The target was the asymmetrical bis(5'-nucleosyl)-tetraphosphatase from Clostridium. The site was a mostly helical surface near its C-terminus, together with a neighbouring loop and strands from near the N-terminus.

Target sequence: MDFEKSCGAVIYRMIDGNLEFLTISHRNDGHWGFPKGHMEENECEEETAVREVSEETGLLVTIINGFRESVDYLIKQETRKEVVYFLAQVQSQIVHIQVEEVADYKWSSFQQTKQLLSYKSSKEVLEKACQFIVETVKKSNEKK

Starting minibinder, 70 residues: SEFERRGGKLNRIERLDMISRLLNLQDFLRRRGYNPQDVNAFIERARDIVDAYSLTPEEQEAAEAEAAAQ

Predicted structure:
């Protein structure tokens, strides 16, 4: 049984009173998902996610503590793949896609992002990320 | 509509969508310079109303189990 591991992040922003999530489309298959890529031998999961986000989108992010979602599935019947997603917020940074691998990007609302994402597992990660954001803001409001 | 068949209650996805929109309103009001404590209190009350009109965890679990059986 072969094993592949990728790490990435759900990236969100609050801009002009709008909560938006970033998706990208890869040139190879046209599927919409979150930025992610293969883990290198000398990296931890968070380092991989930050590096891959930077490579694919140009965004320099800091991982938000307390959110980590893992998705496991089989490819080619003999390879198990794990994708670990973290969460990060950006404010005003501009996306610069890596055009050799990324065909397009989009900032979208929660519902629009859910519709755009190609895989059910990515939609589930989005739902958990949105829940985490909602609860984090609620706790912040209660302290003030 | 499915909404009407649920007695007008929000499912999990609809609830998250509504609360995410309340976060948008919260940010908008804060940017306009309204008192943050007043804005937060208003949003918290609105979230309570959304929750009151949403499926309970038991109702949501039952609906998901029924859909999976198809």

All structures and binding outcomes here were computed, with nothing measured at the bench.

The starting binder met the target through its second and third helices. Helix 2 ran from the target's Phe110 and Glu127, past Val134, to the loop around Gly17, while helix 3 faced the target's Glu135, Lys138 and Asn141. Each mutant was made from the current lead, meaning the best design so far, and compared with it.

If I had to sum up the prediction for R47L, it'd be far worse. On binder helix 3, Arg47 had formed a salt bridge with the target's Glu135 and a hydrogen bond to the backbone of Val134. Leucine can make neither, which may be why the mutant could not be placed reliably on the target.

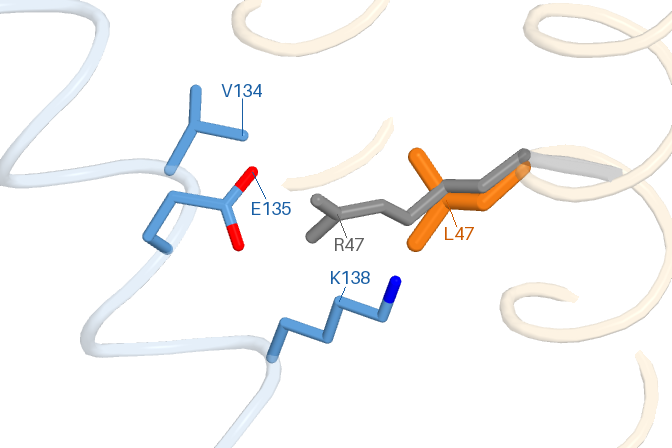
R47L overlaid on the earlier pose, with the old side chain gray, the new one orange, and target residues Val134, Glu135 and Lys138 blue. These views use one predicted model apiece and draw its polar contacts as dashes; the text counts only contacts that most of the models share.

Judged against the current lead, E44N improved predicted binding and was carried forward. Glu44 on helix 3 had only grazed the target's Lys138, Asn141 and Glu142, whereas asparagine lay against Asn141 and hydrogen-bonded to it. Elsewhere, binder Arg15 picked up the target's Gln131 and Glu135, and binder Leu16 reached Cys130. Removing a negative charge near Glu142 may have helped the helices settle.

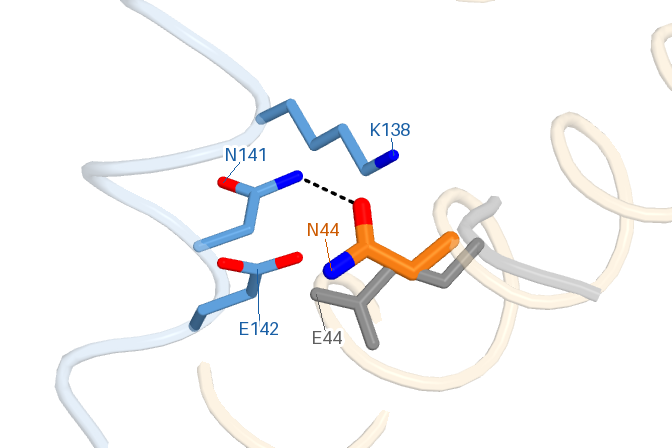
E44N beside target Lys138, Asn141 and Glu142.

With S20D and Q26S present, modelled binding appeared greatly diminished, and no dependable complex emerged. On helix 2, Ser20 had sat at the fringe of the target's Leu19 and Phe110, an awkward, greasy spot for a carboxylate. Gln26 had hydrogen-bonded to target Asn141, probably beyond a serine's reach. Either mutation could have been responsible.

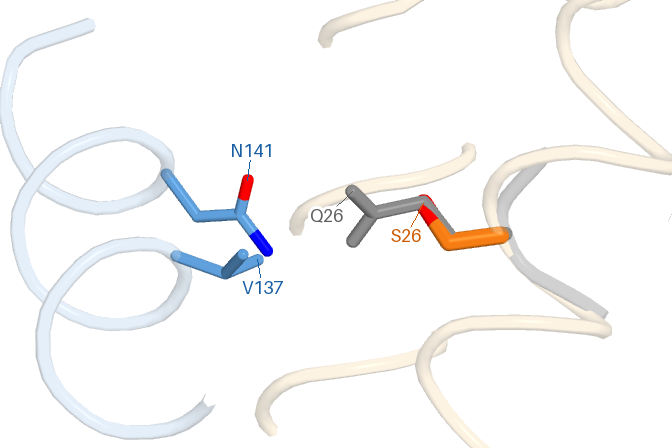
Q26S overlaid on the earlier pose, near target Val137 and Asn141.

My short verdict on L23K would be much worse in the model. Leu23, midway along helix 2, had rested on the target's Val134 and Val137. The lysine mutant had no convincing docked arrangement, plausibly because burying a charge against two valines is costly.

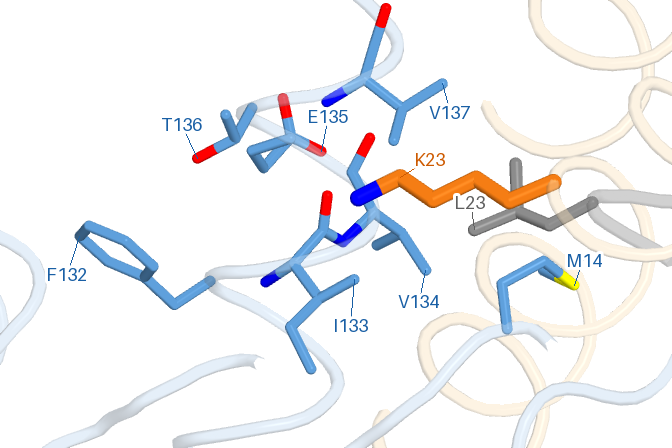
L23K overlaid on the earlier pose, with target Met14, Ile133, Val134 and Val137.

Relative to the current lead, I13V gave better computed binding, so it joined E44N. Ile13 on helix 2 had touched the target's Lys114 and Glu127, and valine kept only Lys114. Binder Asn44 also came to rest against target Lys138. My guess is that less hydrocarbon suited this charged neighbourhood.

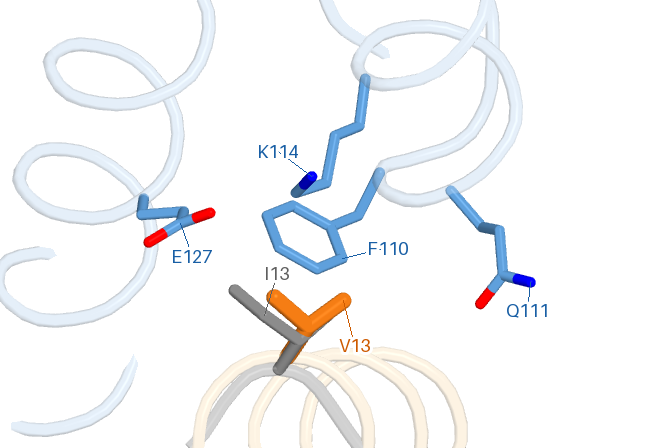
I13V among target Phe110, Gln111, Lys114 and Glu127.

When R47L was made in this new background, predicted binding appeared diminished. Leucine still lay against the target's Val134 and Lys138, but the backbone hydrogen bond was gone, as were the salt bridges from both binder Arg47 and Arg15 to target Glu135. Those polar links seemed to outweigh any relief from removing a positive charge beside Lys138.

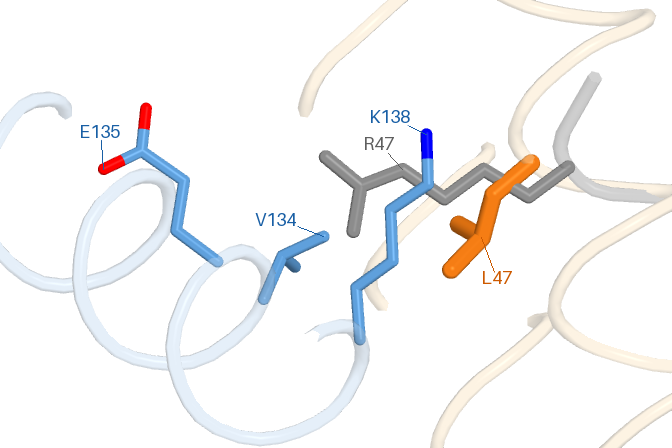
R47L beside target Val134, Glu135 and Lys138.

Put briefly, the prediction for L16T was far worse. Leu16 on helix 2 had nestled among the target's Phe110, Glu127, Cys130 and Gln131. Threonine is shorter, more polar and less comfortable in a helix, any of which could explain why the binder's position became uncertain.

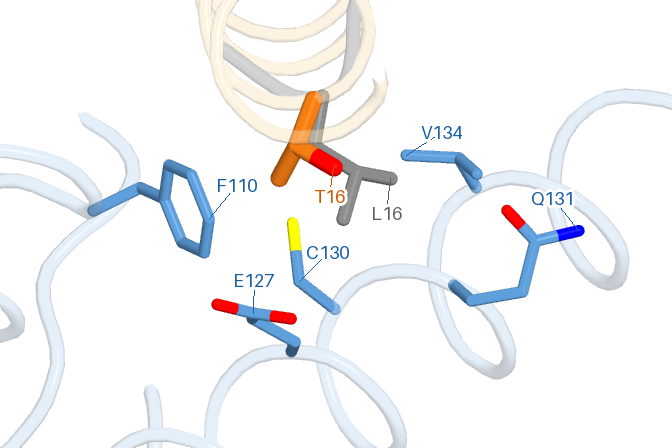
L16T overlaid on the earlier pose, with target Phe110, Glu127, Cys130 and Gln131.

Compared with the current lead, L16V plus R31K sharply reduced expected binding and left no trustworthy pose. Valine is hydrophobic but probably too short to fill leucine's place by target Phe110. Binder Arg31 had only skimmed the target's Asp16 and Gly17, so I'd suspect L16V, though the pair was never separated.

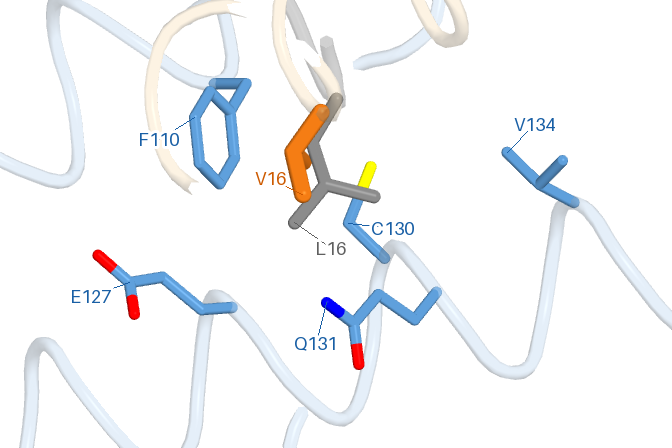
L16V among target Phe110, Glu127, Cys130 and Gln131.

In the presence of V13I and L23F, computed binding appeared much weaker, with no well-defined complex. V13I merely restored a residue that had been tolerated beside target Lys114. That casts suspicion on L23F, whose ring may have been too bulky against the target's Val134 and Val137, but it was not tested alone.

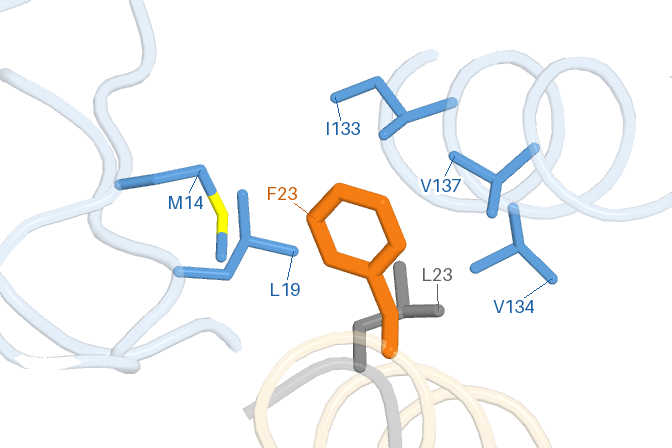
L23F near target Met14, Leu19, Val134 and Val137.

Summing up N24S with D27S, I'd call the prediction far worse. Both sit on helix 2, facing the target's loop. Ser24 kept the hydrogen bond to the backbone of target Leu19 but lost touch with Gly17. Ser27 gave up aspartate's hydrogen bond to the Gly17 backbone and most of its contact with Met14 and Gly17. The serines were probably too short to hold this loop, and binder Asn44 also let go of target Lys138.

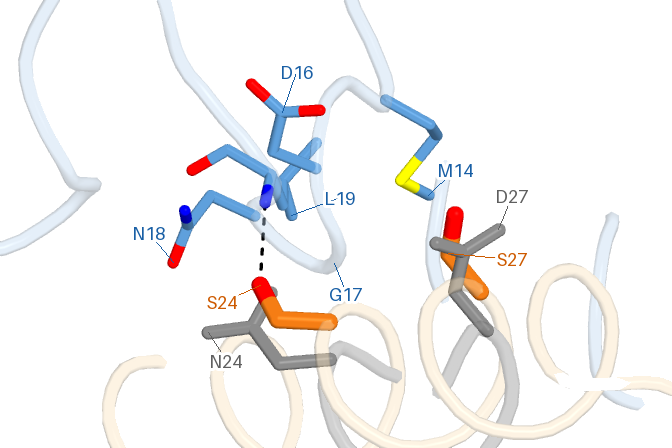
N24S and D27S facing target Met14, Gly17, Asn18 and Leu19.

Set against the current lead, I19F greatly diminished modelled binding. Both side chains at this helix 2 position touched target Val134, but with phenylalanine, binder Arg15 lost its salt bridge to Glu135 and binder Asn44 lost Lys138. The larger ring may have wedged the binder away from that target helix.

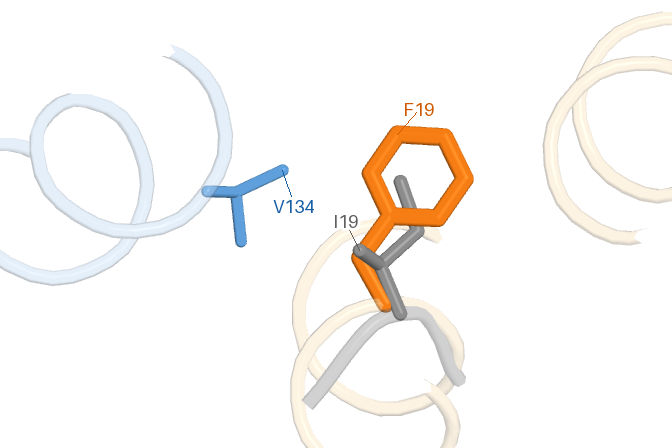
I19F beside target Val134.

With N24S alone, predicted binding appeared diminished. Serine again kept the bond to the target's Leu19 backbone, but asparagine's packing against Gly17 and Asn18 disappeared. The drop was smaller than for the double serine mutant, suggesting that binder Asn24 and Asp27 each contributed.

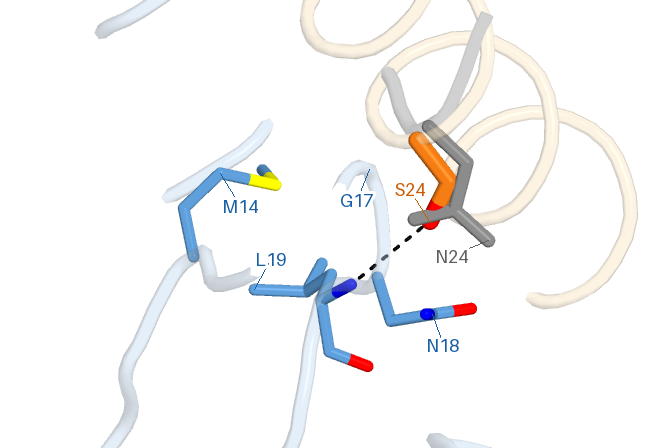
N24S near target Met14, Gly17, Asn18 and Leu19.

In two words, N40F was modelled as much worse. Asn40 on helix 3 had leaned on target Asn141, and the mutant could not be docked with confidence. A big aromatic may fit poorly at this polar spot, although that modest contact hardly explains the size of the loss.

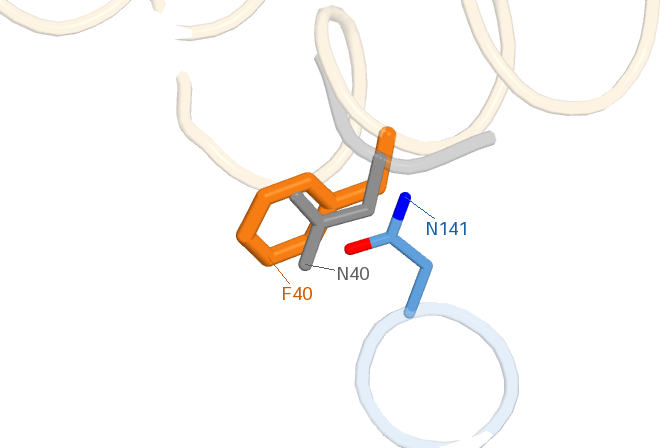
N40F beside target Asn141.

Judged against the current lead, N44L made essentially no difference to predicted binding, and Asn44 stayed. Leucine traded hydrogen bonds with target Asn141 and the Lys138 backbone for packing against Asn141 and Glu142, while binder Val13 gained target Phe110. This suggests that E44N had owed more to losing glutamate than to asparagine's particular bonds.

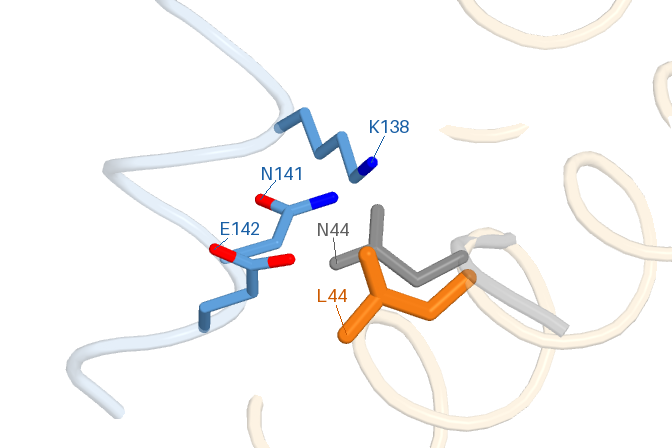
N44L beside target Lys138, Asn141 and Glu142.

With R15T and D27Q together, expected binding appeared greatly reduced. On helix 2, Arg15 had hydrogen-bonded to target Gln131 and paired with Glu135, whereas threonine made no lasting contact. Gln27 still touched the target's Met14 and Gly17 but lacked the backbone hydrogen bond. A new contact between binder Gln37 and target Lys144 evidently did not compensate, and the blame can't be divided.

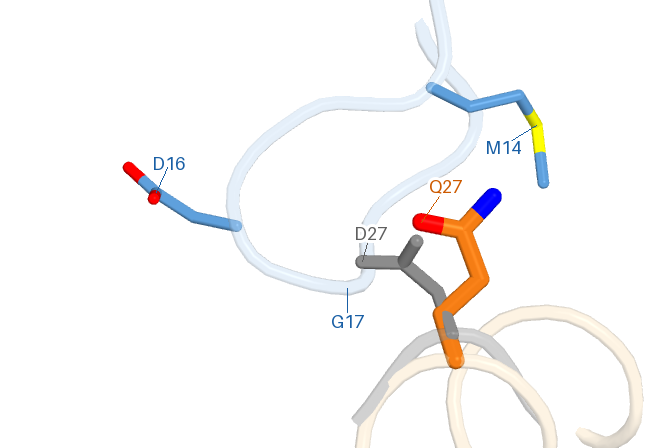
D27Q facing target Met14, Asp16 and Gly17.

The short version for L23R is a far worse prediction, with no credible bound pose. Like lysine, arginine put a long, charged side chain where leucine had covered the target's Val134 and Val137. That patch seemed to call for a medium-sized aliphatic partner.

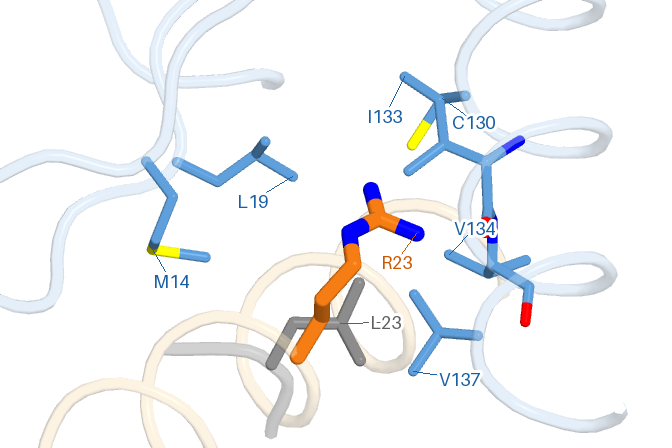
L23R overlaid on the earlier pose, with target Met14, Ile133, Val134 and Val137.

Next to the current lead, V13S with I19A improved computed binding, and both were kept. Ser13 replaced valine's packing on target Lys114 with hydrogen bonds to Gln111 and Lys114. Ala19 still touched target Val134, although binder Arg47 no longer packed there and binder Arg15 lost its Glu135 salt bridge. Arg47's charge also no longer crowded target Lys138. The gain could reflect a better polar match, reduced bulk, or both.

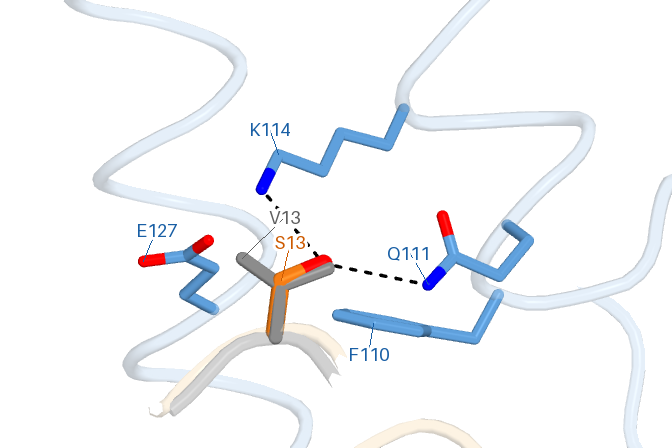
V13S among target Phe110, Gln111, Lys114 and Glu127.

In the presence of D17W, modelled binding appeared diminished. Tryptophan on helix 2 touched the target's Phe110 and Gln111, just as aspartate had. Binder Arg15 regained its salt bridge, but binder Ser13 lost its hydrogen bond to Gln111, so the indole may have crowded its neighbour.

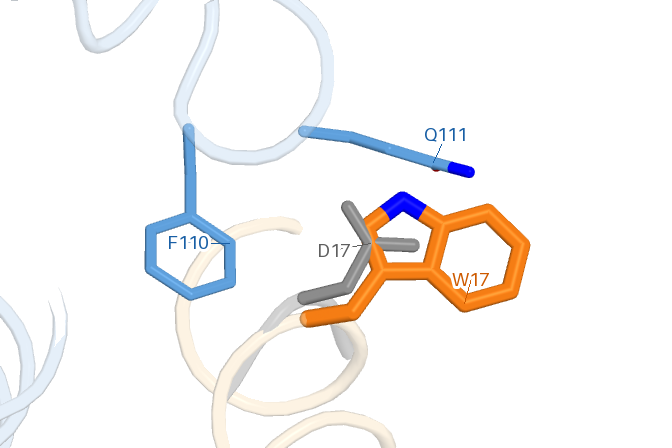
D17W beside target Phe110 and Gln111.

If I had to sum up L16R, it'd be far worse by prediction. Leucine's fit among the target's Phe110, Glu127, Cys130 and Gln131 gave way to no reliable placement at all. Even with Glu127 nearby, this niche probably could not accommodate arginine's length and charge.

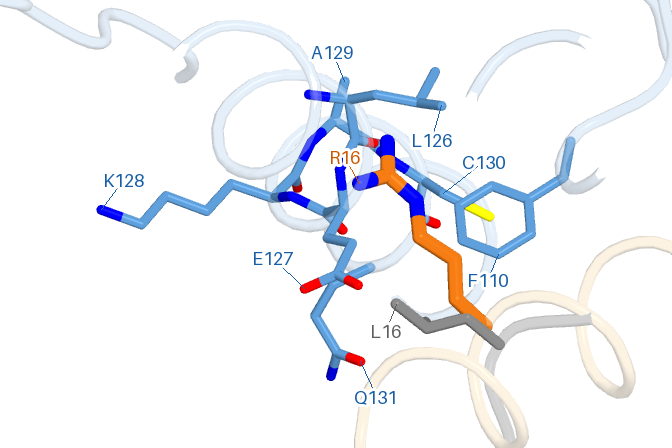
L16R overlaid on the earlier pose, with target Phe110, Glu127, Cys130 and Gln131.

The best design overall carried I13S, I19A and E44N relative to the start, and was predicted to bind far better.

Final sequence: SEFERRGGKLNRSERLDMASRLLNLQDFLRRRGYNPQDVNAFINRARDIVDAYSLTPEEQEAAEAEAAAQ

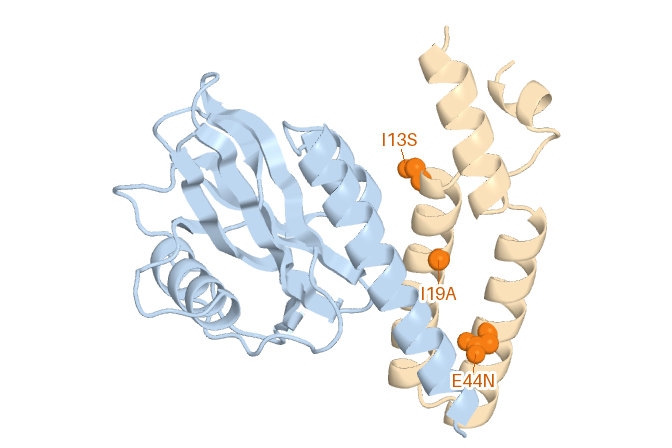
The final complex, with the target pale blue, the binder pale orange, and side chains that differ from the start as orange spheres.

For this target, the predictions favored two leucine anchors on binder helix 2: Leu16 by the target's Phe110 and Cys130, and Leu23 on its Val134 and Val137. Around them they favored polar side chains with enough reach. Binder Asn24 and Asp27 held the target's Gly17 loop, Arg47 paired with target Glu135, and Asn40 met target Asn141. Binder Arg15 and Gln26 may matter too, but were only changed alongside other residues. Small side chains did best at binder positions 13 and 19, with serine and alanine tested as a pair, and position 44 was equally content with uncharged asparagine or leucine. Going by these models, I'd avoid charge at either anchor, shorter side chains at 16, 24 or 27, leucine at 47, and bulky aromatics at 17, 19, 40 and probably 23.